# Side-chain preferences at a minibinder interface with YdaF

The target is YdaF, a ribosomal N-acetyltransferase from Sphingobacterium. Its binding site combines a helical surface, where nonpolar side chains lie among charged ones, with a neighbouring patch of strands bearing aromatic residues.

Target sequence: MKRIIEIDQNLSLKAIVESDAIRMFNIINSQREYLGEWLPFVQFTNKVEDSKGFVEMAMLSRKLKKDYVYKICFDDRMIGLIGTKETDLLNKNTEIGYWLSQEFQNQGIMTRSVEALIQELFEELKLERIQICCAIGNEKSINIPKRLGFKLEGTKRNGEWMGNFQFRDLLVFSRLKSDKP

Starting minibinder, 94 residues: GKTAYERLLDLFDDPKEAETFKALARFMVQQVAIAKEEGAAVGDEAFFQSKVDKYRDMQIAYMKLTRTEEKAQIAKKILTDAFASGEMLQVNFN

Backbone model:
Amino acid sequence: MKRIIEIDQNLSLKAIVESDAIRMFNIINSQREYLGEWLPFVQFTNKVEDSKGFVEMAMLSRKLKKDYVYKICFDDRMIGLIGTKETDLLNKNTEIGYWLSQEFQNQGIMTRSVEALIQELFEELKLERIQICCAIGNEKSINIPKRLGFKLEGTKRNGEWMGNFQFRDLLVFSRLKSDKP
Amino acid sequence: GKTAYERLLDLFDDPKEAETFKALARFMVQQVAIAKEEGAAVGDEAFFQSKVDKYRDMQIAYMKLTRTEEKAQIAKKILTDAFASGEMLQVNFN
């Protein structure tokens, strides 16, 4: 997988590196209510060390050719994150997860980022299937696969643990390599 | 004597690689604790064990990438024994 995916003049995806941990933590820590509404990991990201650990694990995972985490860069600054989860090269599938800083919403940034990543995943990893799971009610997240022509396959009931004894249903969206753009 | 964590740290000559290992180990302990709570909530303890195995294997892989073959085999034994005894699940990495 490329370490840098250029999208346009101001927008790129760059492999996450050690020095990104502090900025990632600062974005999460300053936007807990916004990001935490739908993202379970926010409640477990309480110190910069939590973000350092995540980044080191992501870097190791990339080196092992397991999963690929990118920072989303606008004007050379990290504004969010996009990456693969549980890539399966035997069955040729993966799942994409993402989040974006609140001030950069509603500018088509995530839609363009997901589109760029899925093209690289199909081309470089020879995947046959890419899925996106979105919590029911998270319309901003749901609209990304809809705009990109993903097929809604159904609902993964209690698909995501939210802490305590609370669970959310996930909508499962997919795009196949054979699907027409 | 030394804890499993201290014995693993002794295998590093480069302080930067040791700090990377500390960060990985700390992340693993956090993720395993989260998985334990999730497994209890769903009533599936096998889910918890699969997370333990995943992160143990990631630490072994890091040792194989960064140490000599001899030191990587020493680390593999230390990690395997510590996880089998439950030691690594309870270590507080500061």
């Amino acid at each position: 997988m490329k370490r840098i995916i250029e999208i346009d003049q101001n927008l790129s995806l760059k492999a996450i590196v050690e020095s990104d941990a502090i900025r990632m933590f600062n974005i999460i820590n300053s936007q807990r209510e916004y990001l935490g509404e739908w993202l379970p990991f926010v409640q477990f990201t309480n110190k910069v060390e939590d973000s350092k650990g995540f980044v080191e694990m992501a870097m190791l995972s990339r080196k092992l050719k397991k999963d690929y985490v990118y920072k989303i860069c606008f004007d050379d600054r990290m504004i969010g994150l996009i990456g693969t989860k549980e890539t399966d090269l035997l069955n040729k599938n993966t799942e994409i997860g993402y989040w974006l800083s609140q001030e950069f919403q509603n500018q088509g940034i995530m839609t363009r980022s997901v589109e760029a990543l899925i093209q690289e995943l199909f081309e470089e990893l020879k995947l046959e299937r890419i899925q996106i799971c979105c919590a029911i009610g998270n319309e901003k997240s749901i609209n990304i696969p809809k705009r990109l022509g993903f097929k809604l396959e159904g609902t993964k009931r209690n698909g995501e643990w939210m802490g305590n004894f609370q669970f959310r249903d996930l909508l499962v969206f997919s795009r196949l390599k054979s699907d027409k753009p | 004597g030394k804890t499993a964590y201290e014995r693993l740290l002794d295998l590093f000559d480069d302080p930067k690689e040791a700090e990377t290992f500390k960060a990985l180990a700390r992340f693993m302990v956090q993720q395993v604790a989260i998985a334990k709570e999730e497994g209890a909530a769903v009533g599936d303890e096998a889910f918890f064990q699969s997370k333990v195995d995943k992160y143990r294997d990631m630490q072994i892989a890091y040792m194989k990438l960064t140490r000599t073959e001899e030191k990587a085999q020493i680390a593999k034994k230390i990690l395997t024994d510590a996880f089998a005894s439950g030691e690594m699940l309870q270590v507080n990495f500061n």

All structures and binding outcomes here are computed, and none is measured. Binder helix 2 runs across the target's helical surface around M57 and reaches the strands at W161, while helix 3 lies against target M57, L60 and L64. Each candidate makes one or two swaps in the working design, the best sequence so far, and is compared with it.

## The strand-facing end of helix 2

With E37S+A41I in place, the target is predicted to be engaged about as well as by the starting design. Binder S37 rests against target W161 as the glutamate does, and I41 extends the alanine's contact with target F165 to W161 and F167. The added nonpolar contact brings no evident benefit, and neither swap is kept.

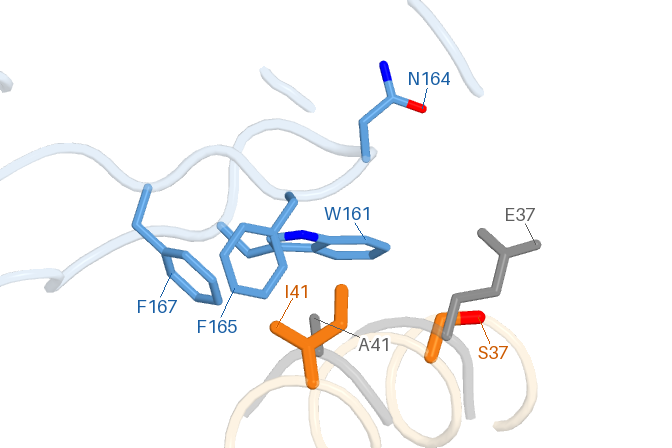
E37S+A41I beside target W161, N164, F165 and F167, with old side chains in gray, new ones in orange and target residues in blue. Only one of the repeated predictions is pictured each time, with dashes for its possible hydrogen bonds; the text counts only contacts that most of the models share.

The verdict on E37V+E38Y is improved predicted binding. Both binder positions still touch target W161, but Y38 also meets F167 and hydrogen-bonds to the backbone of N158. Valine and tyrosine plausibly suit this aromatic patch better than two carboxylates, although this comparison cannot divide the credit. The pair enters the working design.

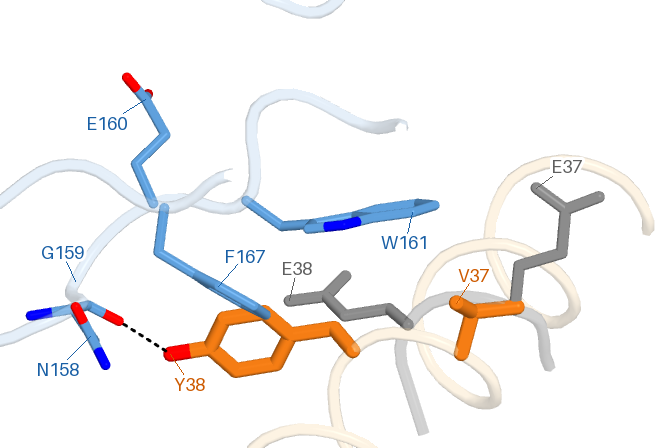
E37V+E38Y with target N158, G159, E160, W161 and F167.

## The helical surface and its flanks

Computed affinity after M28K stands far below that of the working design. Binder M28, on helix 2, lies against target M57, whereas the lysine variant cannot be placed reliably on the target. A likely cause is the cost of bringing a charge into a nonpolar contact.

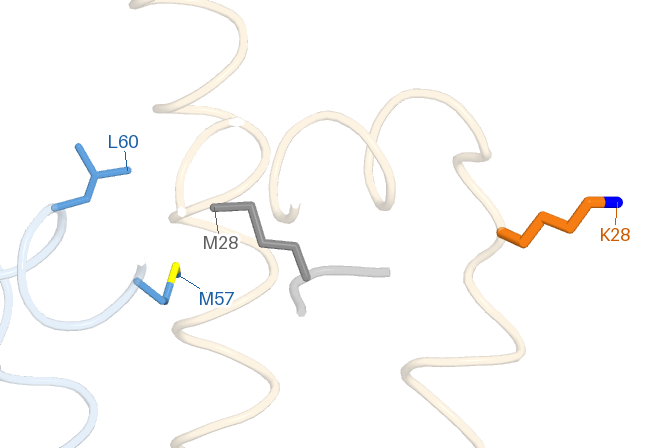
M28K, overlaid on the earlier design's pose, with target M57 and L60.

As a variant of the working design, Y38F+A61K is predicted to be a weaker binder. Binder F38 retains the contacts with target W161 and F167 but, lacking the hydroxyl, loses the bond to N158. On helix 3, K61 touches target L64 as alanine does, while placing a positive charge near target K66. Either change could account for the decline.

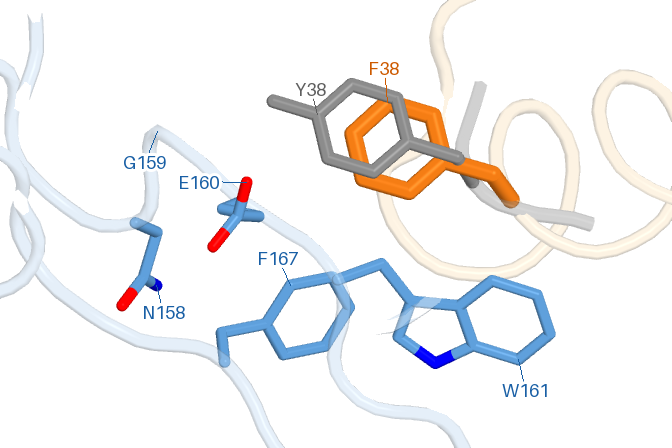
Y38F beside target N158, W161 and F167.

Set against the working design, F27P+K54N underperforms by a wide margin in the prediction. Binder F27 covers target G53, F54 and M57, and binder K54 forms a salt bridge with target E86; the variant has no dependable bound arrangement. Proline may distort helix 2, and asparagine cannot preserve the charge pair, but their effects are not separated.

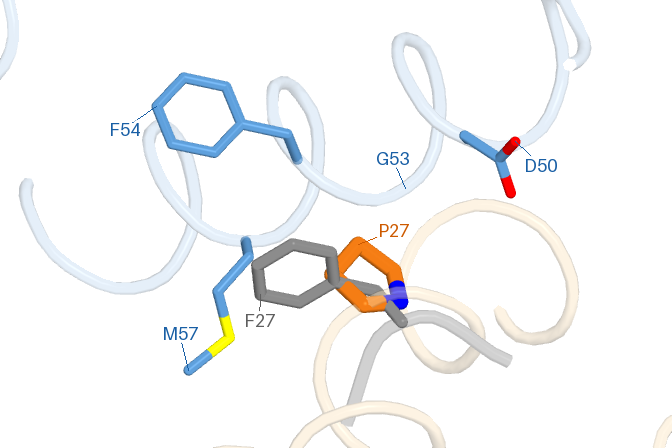
F27P, overlaid on the earlier design's pose, with target D50, G53, F54 and M57.

With Y38R in place, the binder is expected to engage the target about as well as the working design does. Arginine gives up the tyrosine's aromatic contacts and sits near the like charge of target K156, yet it bonds to the backbone of G159 in place of N158. That bond may compensate, suggesting that a ring is not essential here. The working design keeps Y38.

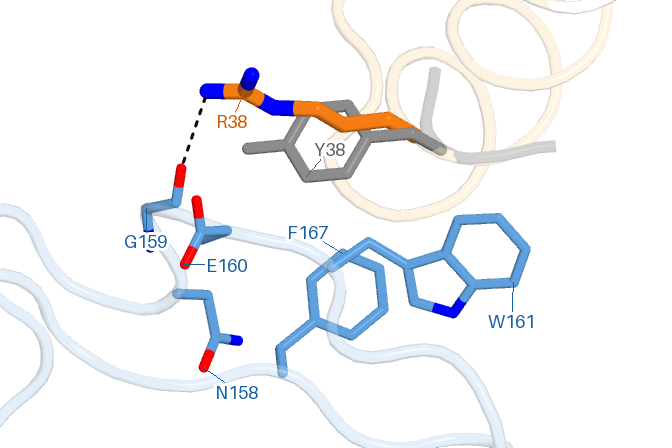
Y38R with target N158, G159, W161 and F167.

The predicted result of A23T+F27Q is greatly reduced binding. Binder A23 only grazes target G53 and E56, whereas threonine settles against K52 and E56. Binder Q27 keeps target G53 and M57 but loses F54, and binder T20 parts from target E56. A polar amide on this largely nonpolar surface may be costly, although threonine, a poorer helix former than alanine, could contribute.

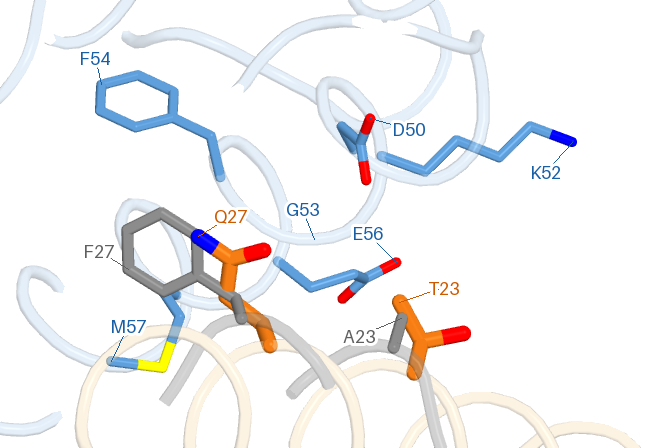
A23T+F27Q with target K52, G53, F54, E56 and M57.

Modelled affinity after L65A falls far below that of the working design. Binder L65, on helix 3, leans on target K63, and with alanine there the complex has no trustworthy geometry. Leucine may secure this edge by covering the lysine's hydrocarbon stem, though that contact alone hardly explains so large a loss.

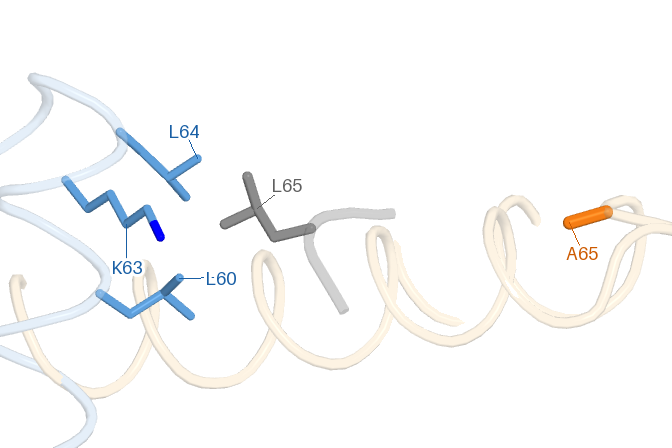
L65A, overlaid on the earlier design's pose, with target L60, K63 and L64.

The F27K candidate is predicted to be a much weaker binder than the working design. It replaces the ring lying over target G53, F54 and M57, and no reliable binding mode emerges. Because the swap is made alone, the loss belongs to binder position 27, where burying a charge is probably unfavourable.

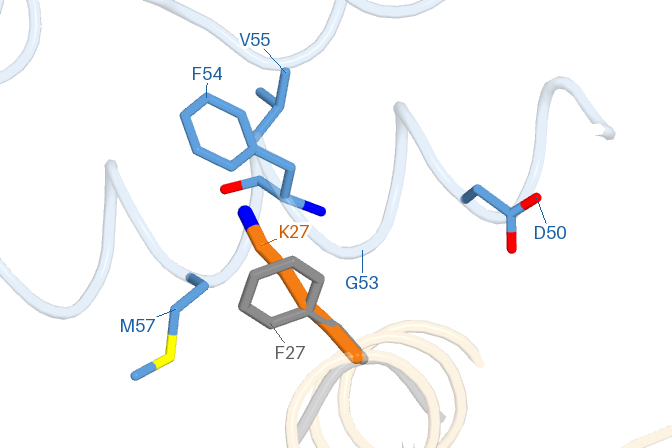
F27K, overlaid on the earlier design's pose, with target D50, G53, F54 and M57.

In computed standing, A23H+F27G roughly matches the working design. Binder H23 contacts target K52, while G27 barely reaches the surface that phenylalanine covers. Elsewhere, binder Q31 meets target M57 as binder M58 leaves it, and binder N94 hydrogen-bonds to target K47. These adjustments may offset the missing ring, and glycine brings no polar side chain to bury. Neither swap is carried forward.

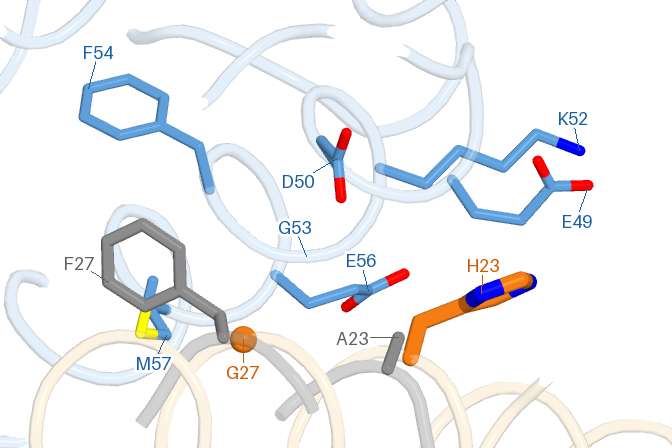
A23H+F27G with target K52, G53, F54, E56 and M57.

With Y38H+Y62L in place, predicted engagement is far worse than for the working design. Binder Y38 bonds to target N158 and lies against W161 and F167, while binder Y62, on helix 3, contacts target L60. The shorter replacements might fail to reach these partners, but the variant's placement is too uncertain to tell, and neither swap can be singled out.

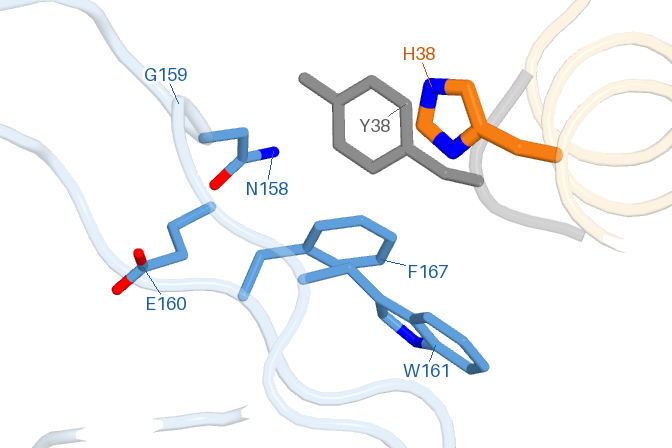
Y38H, overlaid on the earlier design's pose, with target N158, W161 and F167.

The verdict on F27Y is essentially unchanged predicted binding. Tyrosine covers target G53, F54 and M57 just as phenylalanine does, so its hydroxyl appears to be accommodated without adding anything. The binder retains F27.

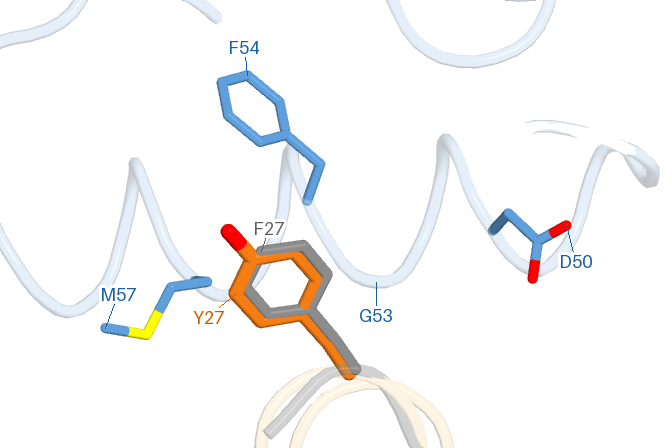
F27Y with target D50, G53, F54 and M57.

## The charged rim

Predicted affinity after R26I stands above that of the working design. Binder R26, on helix 2, forms a salt bridge with target D50 but also lies near the positive K47; isoleucine makes no persistent target contact. The gain may reflect relief of repulsion, since an exposed salt bridge is often worth little, but the contacts do not settle this. R26I joins E37V+E38Y in the working design.

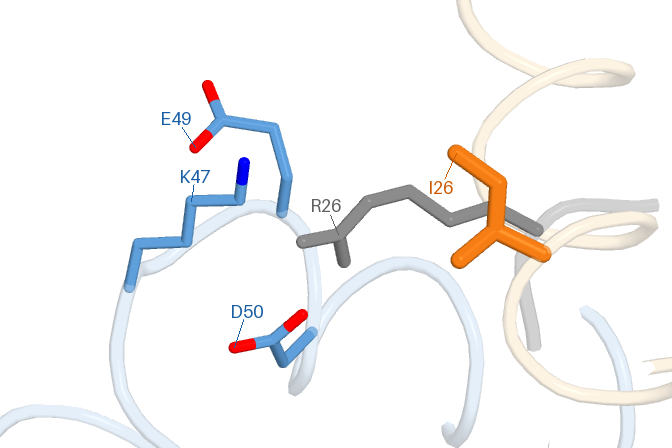
R26I with target K47, E49 and D50.

## The patch around target W161

As a variant of this working design, V37E+Y38E is a far weaker binder in the prediction. Both restored glutamates touch target W161, but the tyrosine's bond to N158 and its contacts, now with G159 and F167, disappear. Binder K51 also loses a salt bridge to target E86, and gains elsewhere, including one from binder K16 to target E18, evidently do not compensate.

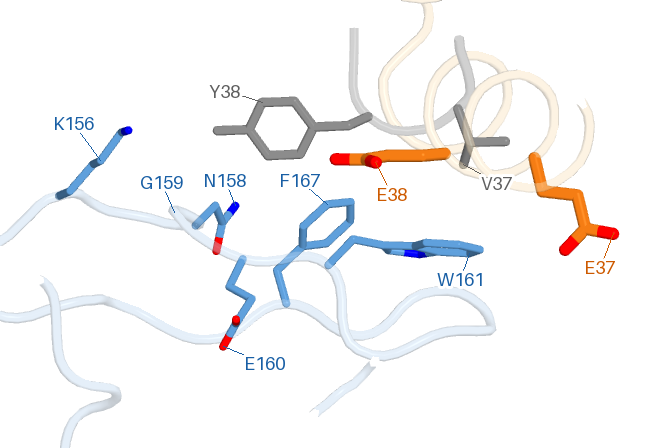
V37E+Y38E with target K156, N158, G159, E160, W161 and F167.

Compared with the working design, Y38E alone is predicted to underperform greatly. Glutamate touches target W161 and hydrogen-bonds to its backbone, but forfeits the tyrosine's contacts with N158, G159 and F167. This swap therefore suffices for a large loss even with binder V37 present. A carboxylate cannot donate a hydrogen bond as tyrosine and arginine can, and it may be poorly suited to the neighbourhood of target E160.

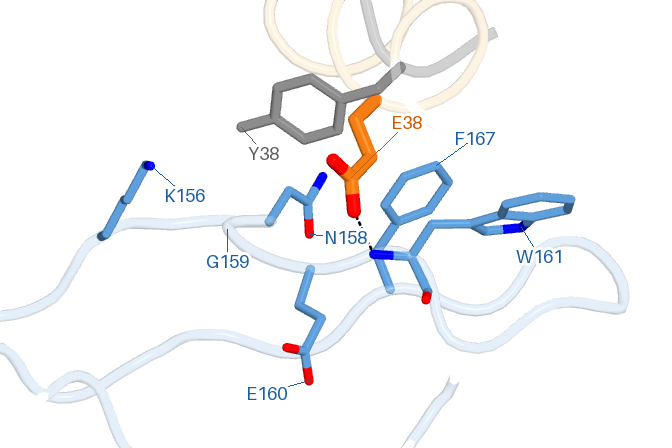
Y38E with target K156, N158, G159, E160, W161 and F167.

## The interface as a whole

The best design in the series carries R26I+E37V+E38Y. Its predicted binding is far better than that of the start, and its interface is modelled with confidence.

Final sequence: GKTAYERLLDLFDDPKEAETFKALAIFMVQQVAIAKVYGAAVGDEAFFQSKVDKYRDMQIAYMKLTRTEEKAQIAKKILTDAFASGEMLQVNFN

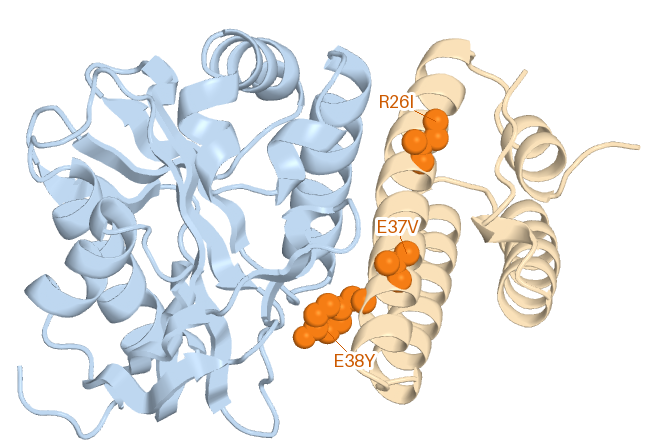
The whole final complex, with the target in pale blue, the binder in pale orange and side chains that differ from the start as orange spheres.

On the target's helical surface, the predictions favour a largely nonpolar binder face. Binder L24, F27, M28 and M58 surround target M57, while binder A61, Y62 and L65 meet target L64, L60 and K63, respectively. Methionine is strongly preferred to lysine at binder position 28, as is leucine to alanine at 65. Position 27 accepts phenylalanine or tyrosine, and even glycine when accompanied by A23H. Lysine is to be avoided there, and proline and glutamine are suspect, although each appears only with a second swap.

At the strands, the favoured binder sets I34 and V37 against target W161, though the valine's own contribution is never isolated. Position 38 appears to want a long hydrogen-bond donor, tyrosine or arginine, that reaches the target backbone at N158 or G159; glutamate is strongly disfavoured.

At the charged edges, binder K51 and K54 pair with target E86, while position 26 does better with isoleucine than with an arginine close to target K47. The predictions thus favour keeping charge out of the nonpolar centre and judging each peripheral salt bridge together with the like charges around it.